Mutating a nanobody against a bacterial coiled coil

The surface that the nanobody came to cover was helical, with acidic and basic side chains interspersed among alanines and larger hydrophobic residues. It belonged to a bacterial coiled coil domain-containing protein.

Target sequence: MEKKDAYVVKMQAKLDEWSADIDRLEAKAKNAKADAQINYREQIEELQARRKLARERLMKMRESGTDAWADLKTGFEQAVDSLGDAIKAAKSRF

Starting nanobody: QVQLQESGGGLVQAGGSLRLSCAASGSTSRIVAMGWYRQAPGKQREFVAISARDRILYAGSVKGRFTISRDNAKNTVYLQMNSLEPEDTAVYYCNVLGRGRDYWGQGTQVTVSA

In silico complex, binder last:
């Protein structure tokens, strides 16, 4: 119980921080010239999809039983790593 | 890369108080959460308290006796430990979640004598 709850609190905070990053990138994209906006929009949509997947997996862990959540953790961490890498790459391009 | 410096441990009589500190330095702009764990001899490390954005959580065994707080300007987390009991005896570890990974301190010994 407490181990899962502490992990979920940490990961929710991480996803919230990355949501703020995605919002900042989206604002940059809207201020870009028209011919660049399509590329940036596609990249933002990909980030939003990855965030959705990570949030869904986190909610499944939160709702799971104490012992079962550990089995879901590996897939969640893969989604988190993928999202983090994609955000880092996007920040360097925008 | 985040470096953690823990302090404040020591020997105290039951019923006493200690305040632990953990200062983070280095690449601290993306610290998401800071917290405390502890490990008694022969036991698994266990959660004590965490401060993450607008959320604070305590282990049931310390709730009401321990208080976590942060000084974001100093990137420092504190654990005020009141009404200490012998079962609180453990090595206390600072844990910091940065953007990409957890960082752990070396630990500070807290010993509560009867």
């Amino acid at each position: 119980m407490e181990k899962k709850d502490a992990y979920v609190v940490k990961m929710q905070a991480k996803l919230d921080e990355w949501s703020a990053d995605i919002d900042r990138l989206e604002a940059k994209a809207k201020n870009a010239k028209a011919d660049a906006q399509i590329n940036y929009r596609e990249q933002i949509e990909e980030l939003q999809a990855r965030r959705k997947l990570a949030r869904e997996r986190l909610m499944k862990m939160r709702e799971s039983g104490t012992d079962a959540w550990a089995d879901l953790k590996t897939g969640f961490e893969q989604a988190v790593d993928s999202l983090g890498d994609a955000i880092k790459a996007a920040k360097s391009r925008f | 890369q985040v470096q953690l410096q823990e302090s404040g441990g020591g020997l105290v009589q039951a019923g006493g108080s200690l305040r632990l500190s953990c200062a983070a330095s280095g690449s601290t702009s993306r610290i998401v959460a800071m917290g405390w764990y502890r490990q008694a001899p022969g036991k698994q490390r266990e959660f004590v308290a965490i401060s993450a954005r607008d959320r604070i959580l305590y282990a049931g065994s310390v709730k009401g006796r321990f208080t976590i707080s942060r000084d974001n300007a100093k990137n420092t987390v504190y654990l005020q430990m009141n009404s200490l009991e012998p079962e609180d005896t453990a090595v206390y570890y600072c844990n910091v979640l940065g953007r990409g990974r957890d960082y752990w301190g070396q630990g500070t010994q807290v010993t509560v004598s009867a």

All structures and effects here were computed, and none was measured in a laboratory. Numbering runs sequentially along each chain, without an antibody scheme. Each round mutated the best design so far, the incumbent, and was compared with it.

Round 1 combined I50Q and A59M in the nanobody's CDR2. The starting design had no reliable pose, so neither original residue had assignable contacts. The pair was expected to hurt. The variant could not be placed reliably either, leaving the cause unexplained.

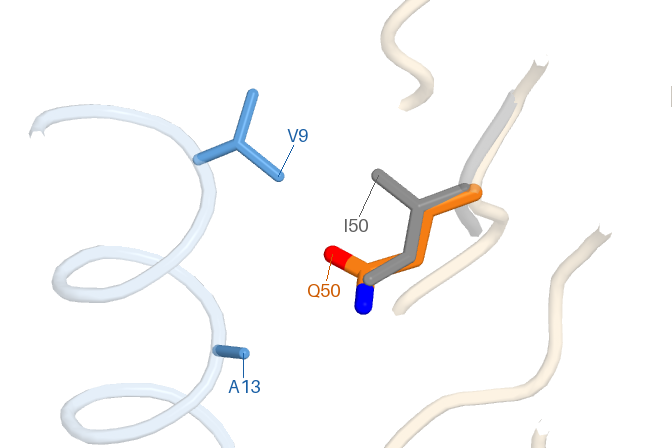
I50Q near target V9 and A13, with the old binder laid onto the new pose, the old side chain gray, the new one orange and target residues blue. In every panel, a dashed line is a polar contact in that particular model; the text goes by what most predictions agree on, which may be fewer bonds.

Round 2 paired V32I in CDR1 with R99Y in CDR3, again without known contacts. This variant was predicted to bind more tightly and became the incumbent. A credible pose emerged, with I32 against target A13, K14 and E17. Y99 lay against target E17, W18 and D21, making a backbone hydrogen bond with W18 and a hydrogen bond with D21. Both plausibly supplied useful packing, but the credit could not be divided.

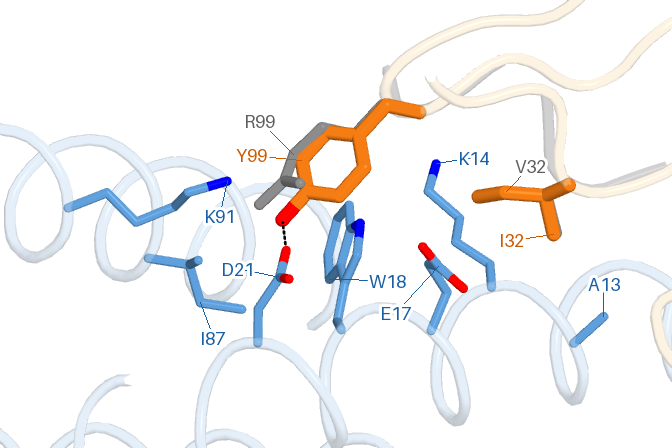
V32I and R99Y with target A13, K14, E17, W18 and D21.

Round 3 made R53I and A59V in CDR2. R53 had rested on target A13 and D16 and formed a salt bridge with E17, while A59 grazed target E2. Predicted binding was much weaker, and the pose became uncertain. Losing a positive charge beside acidic residues was a likely cause, though A59V may have contributed.

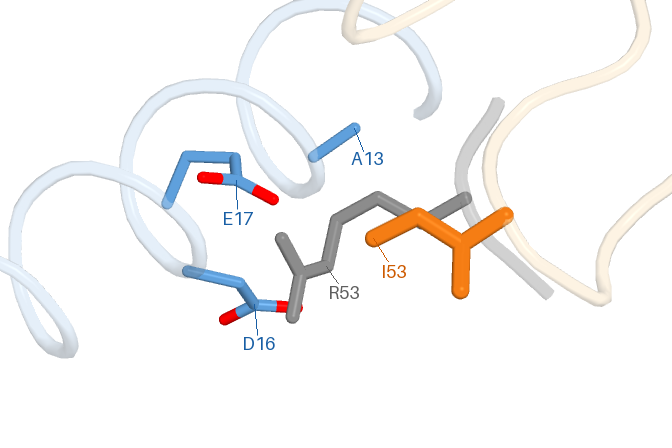
R53I with target A13, D16 and E17.

Round 4 tried I32N, replacing the isoleucine that sat against target A13, K14 and E17. The mutation was expected to hurt badly. No dependable pose remained, suggesting that a polar amide could not substitute for a hydrocarbon against alanine and the stems of charged side chains.

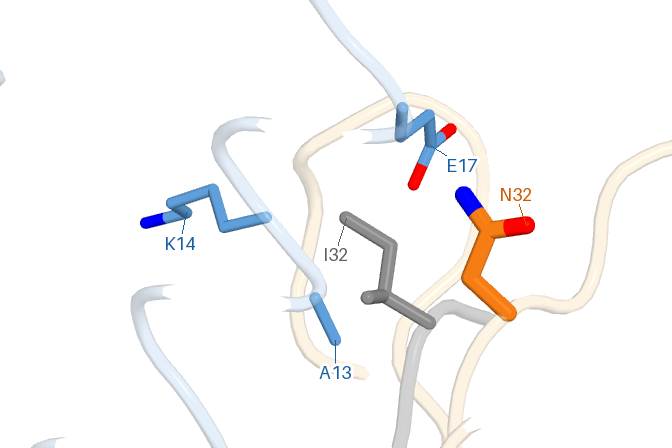
I32N with target A13, K14 and E17.

Round 5 introduced R30P in CDR1. The arginine had formed salt bridges with target E17 and D21, but also lay near the positive R24 and K91. Predicted binding was about the same, and the incumbent stayed. Proline only brushed E17, so the lost attraction may have been offset by relief from repulsion.

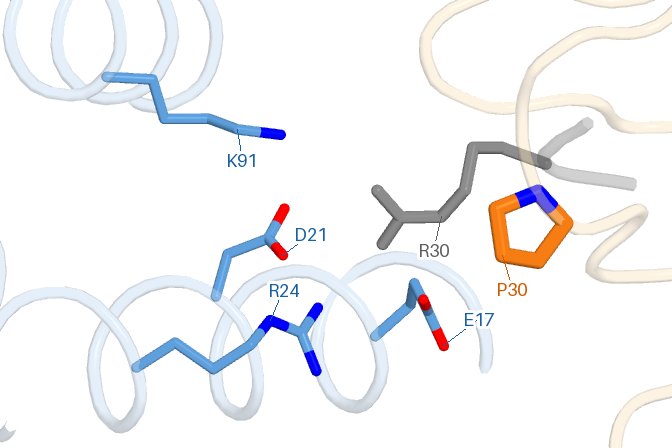
R30P with target E17, D21, R24 and K91.

Round 6 tested I50L, where isoleucine had touched target K10. The model predicted tighter binding, and L50 was carried forward. Leucine contacted target A6 and V9 as well as K10, although nanobody R53 lost its packing on D16. Branching farther from the backbone probably let leucine fit this small hydrophobic patch better.

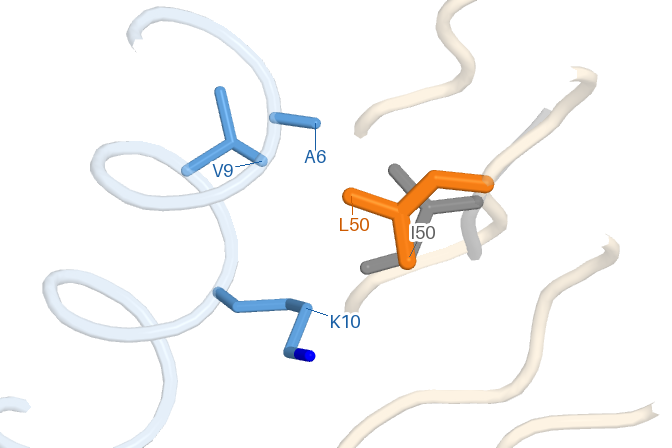
I50L with target A6, V9 and K10.

Round 7 combined L50I with L97F in CDR3. L50 had covered target A6, V9 and K10, and L97 had leaned on K10. Together they were predicted to weaken binding greatly. I50 did not reach A6, while F97 extended to target M11 and K14. Nanobody R55 gained bonds to target Q12 and D16, but R30 lost its salt bridge to E17, and Y99 lost its E17 packing and backbone bond to W18. The ring may have shifted the interface, compounding the loss of leucine at 50.

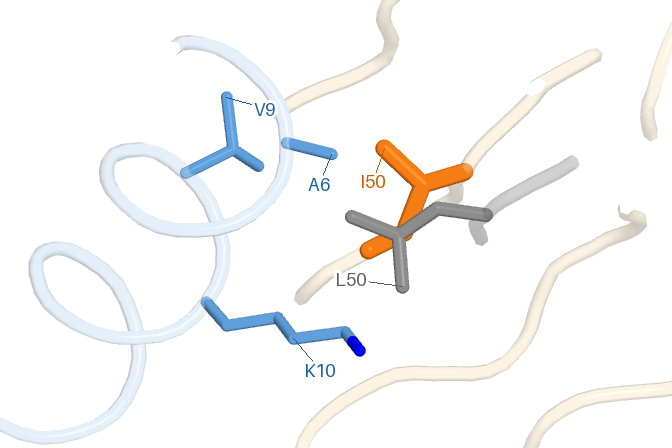
L50I with target A6, V9 and K10.

In round 8, L50N replaced the same leucine over target A6, V9 and K10. The variant was predicted to bind far more weakly and had no reliable pose. Asparagine is close to leucine in shape, so its polarity was the likely problem.

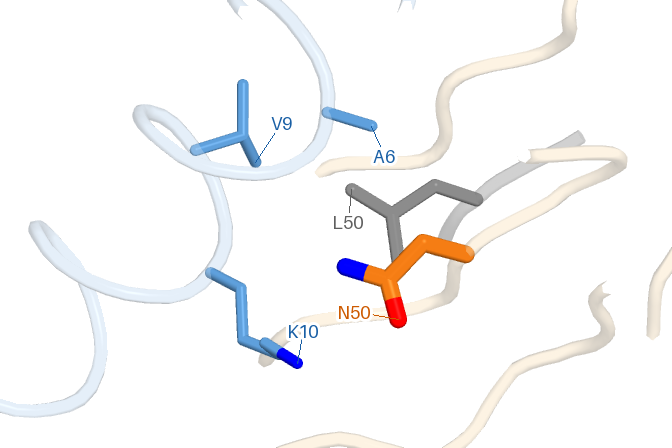
L50N with target A6, V9 and K10.

Round 9 made L57M in CDR2, where leucine had lain against target D5 and A6. No appreciable change in binding was predicted, and L57 was retained. Methionine kept those contacts and added V9, apparently serving as an equivalent flexible hydrophobe.

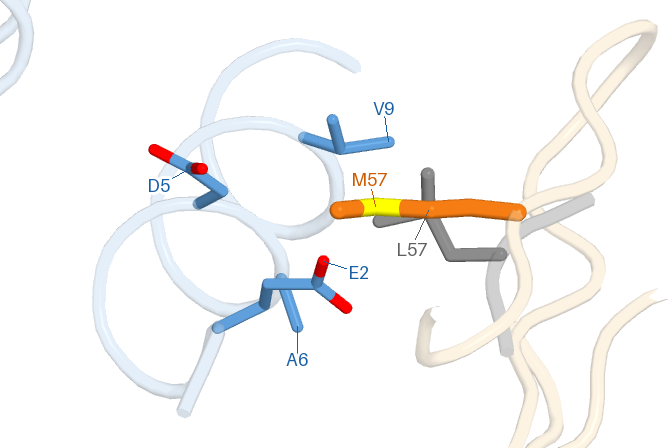
L57M with target E2, D5, A6 and V9.

Round 10 joined R30E to L97F, altering the arginine paired with target E17 and D21 and the leucine on K10. The combination was expected to hurt. E30 made no stable contact, and F97 touched target K10 and M11. As in round 7, nanobody R55 gained bonds while Y99 lost contacts with target E17 and W18. That repetition cast suspicion on phenylalanine, though a glutamate near acidic residues could also have been costly.

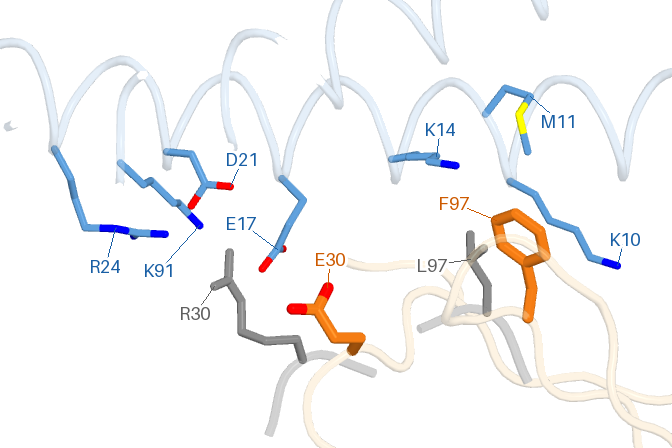
R30E and L97F with target K10, M11, K14, E17, D21, R24 and K91.

Round 11 tried A33Q in CDR1, where alanine had made only glancing contact with target K10. Much weaker binding was predicted. The pose was no longer trustworthy, perhaps because there was too little room for a long polar side chain.

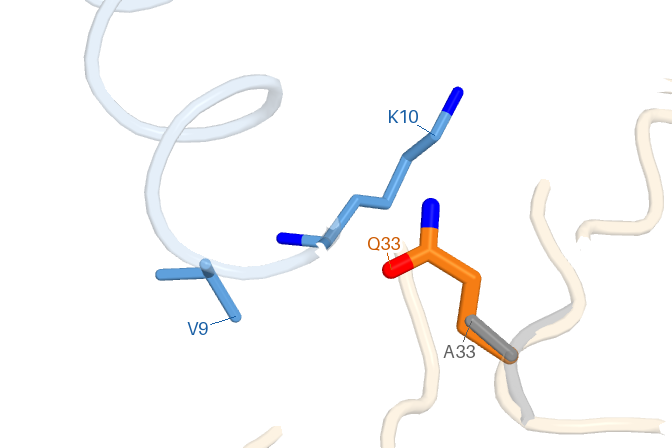
A33Q near target V9 and K10, with the variant laid onto the earlier design's pose.

Round 12 made I32W at the contact with target A13, K14 and E17. This variant was predicted to bind more weakly. Tryptophan reached target W18 but left A13. Nanobody R53 gained a salt bridge to D16, while R30 lost one to E17 and Y99 lost its backbone bond to W18. The bulky ring probably displaced its neighbors.

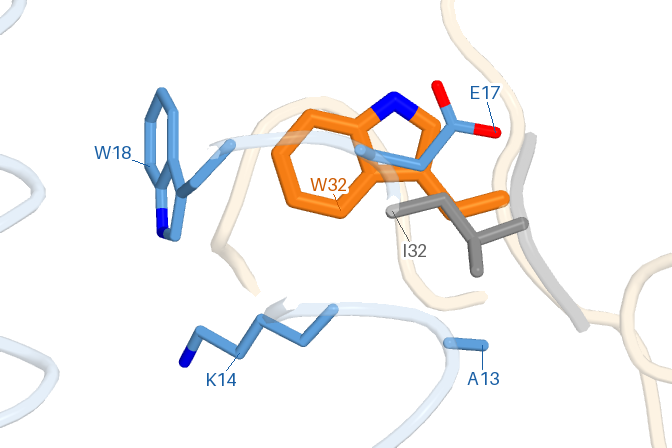
I32W with target A13, K14, E17 and W18.

Round 13 introduced G100W in CDR3, where glycine had scarcely touched target K14. The mutation was expected to help greatly, and the variant became the incumbent. W100 nestled against target W18, G84, I87 and K88 and made a backbone hydrogen bond with K14, while nanobody Y99 gained a hydrogen bond to K91. The ring seemed to fill vacant space, bridging two distant stretches of the target chain.

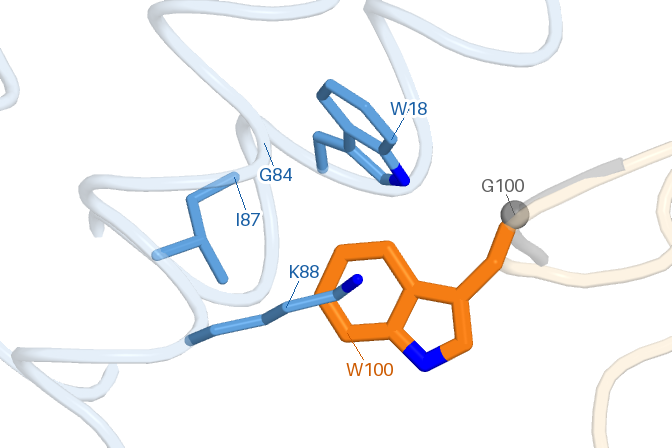
G100W with target W18, G84, I87 and K88.

Round 14 tested L57W, at a leucine now resting on target D5 and V9. Predicted binding weakened. Tryptophan kept only V9, and nanobody L50, R53 and R55 lost their packing on target A6, A13 and V9, respectively. A rigid ring may have pushed CDR2 away where the slimmer methionine had fitted.

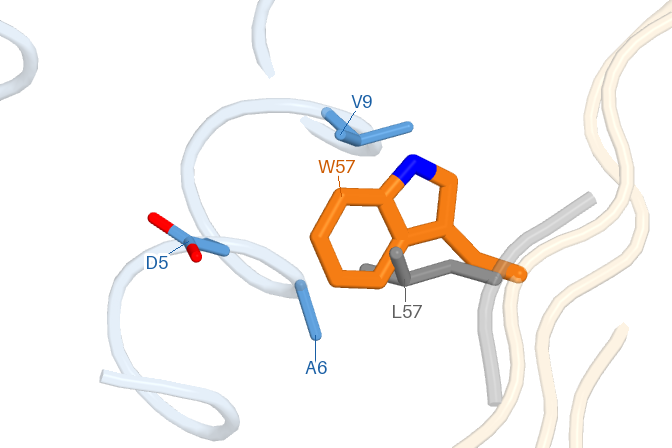
L57W with target D5, A6 and V9.

Round 15 made R53K, replacing the arginine that touched target A13 and paired with E17. The swap was expected to make little difference and was not adopted. Lysine gave up A13 but kept the salt bridge, suggesting that charge mattered more than that packing.

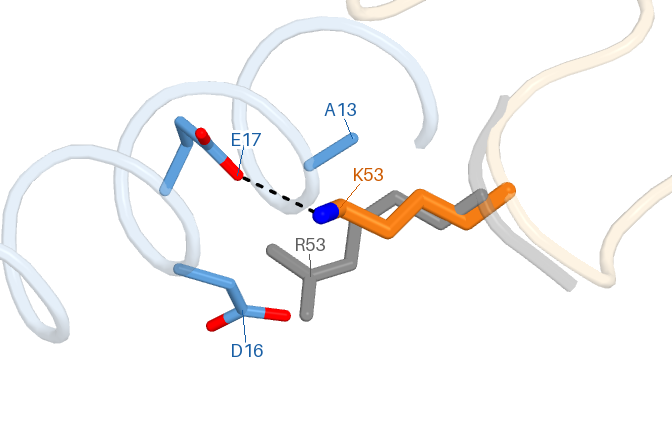
R53K with target A13, D16 and E17.

Round 16 tried L97Q at the contact with target K10. Predicted binding was essentially unchanged, so leucine remained. Glutamine also lay against K10, and nanobody R30 gained packing on E17. This position apparently did not require a hydrophobic side chain.

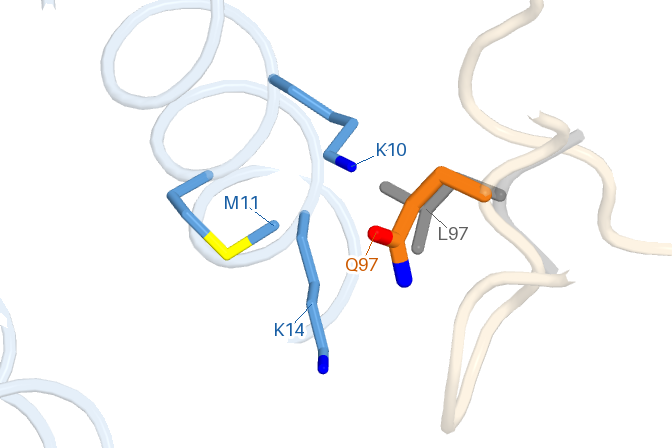
L97Q with target K10, M11 and K14.

Round 17 made L97Y, again replacing the leucine on target K10. The variant was predicted to bind much more weakly. Tyrosine still touched K10, but nanobody D102 lost its salt bridge to that lysine. The ring probably crowded the site, consistent with the poor showing of both phenylalanine variants.

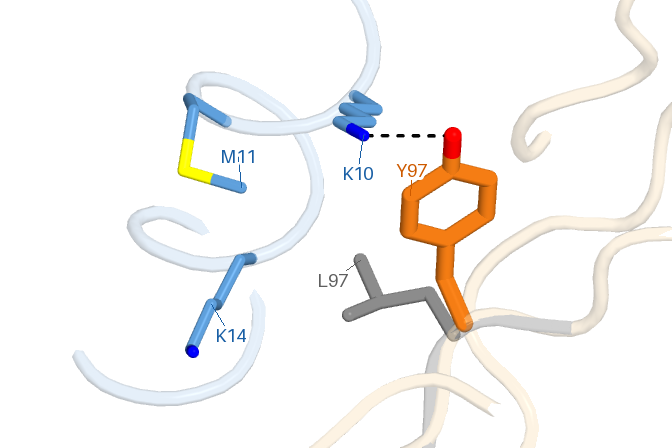
L97Y with target K10, M11 and K14.

The best design was the one from round 13, carrying V32I, I50L, R99Y and G100W. It had a confidently modelled interface and was predicted to bind far more tightly than the start.

Final nanobody: QVQLQESGGGLVQAGGSLRLSCAASGSTSRIIAMGWYRQAPGKQREFVALSARDRILYAGSVKGRFTISRDNAKNTVYLQMNSLEPEDTAVYYCNVLGYWRDYWGQGTQVTVSA

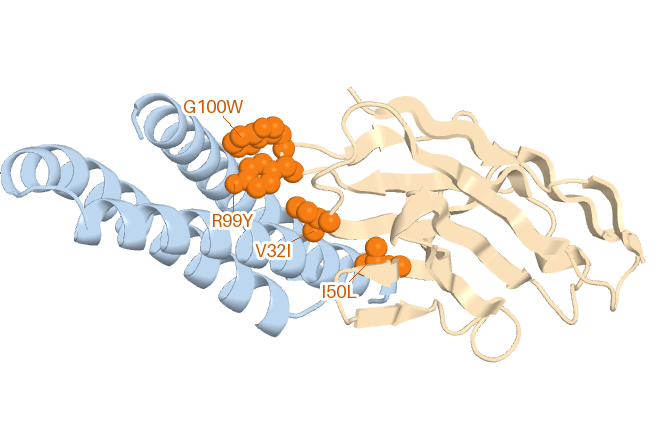
The final complex, with the target pale blue, the nanobody pale orange and the mutated side chains as orange spheres.

Overall, the predictions favored hydrophobic side chains sized to each patch of this target. On the nanobody, that meant tryptophan at 100 against target W18 and I87, isoleucine at 32 against A13 and K14, and leucine at 50 over A6 and V9. Tyrosine at 99 supplied packing and hydrogen bonds around target W18, D21 and K91, although its effect was never isolated.

Among the supporting nanobody positions, 53 accepted arginine or lysine opposite target E17, and 57 accepted leucine or methionine. Position 97 took leucine or glutamine beside target K10, which nanobody N95 and D102 also engaged, while the salt bridges of R30 appeared dispensable. The predictions argued against asparagine at 32 or 50, glutamine in place of the small A33, and large aromatic rings at 32, 57 or 97, where new bulk came with the loss of neighboring contacts.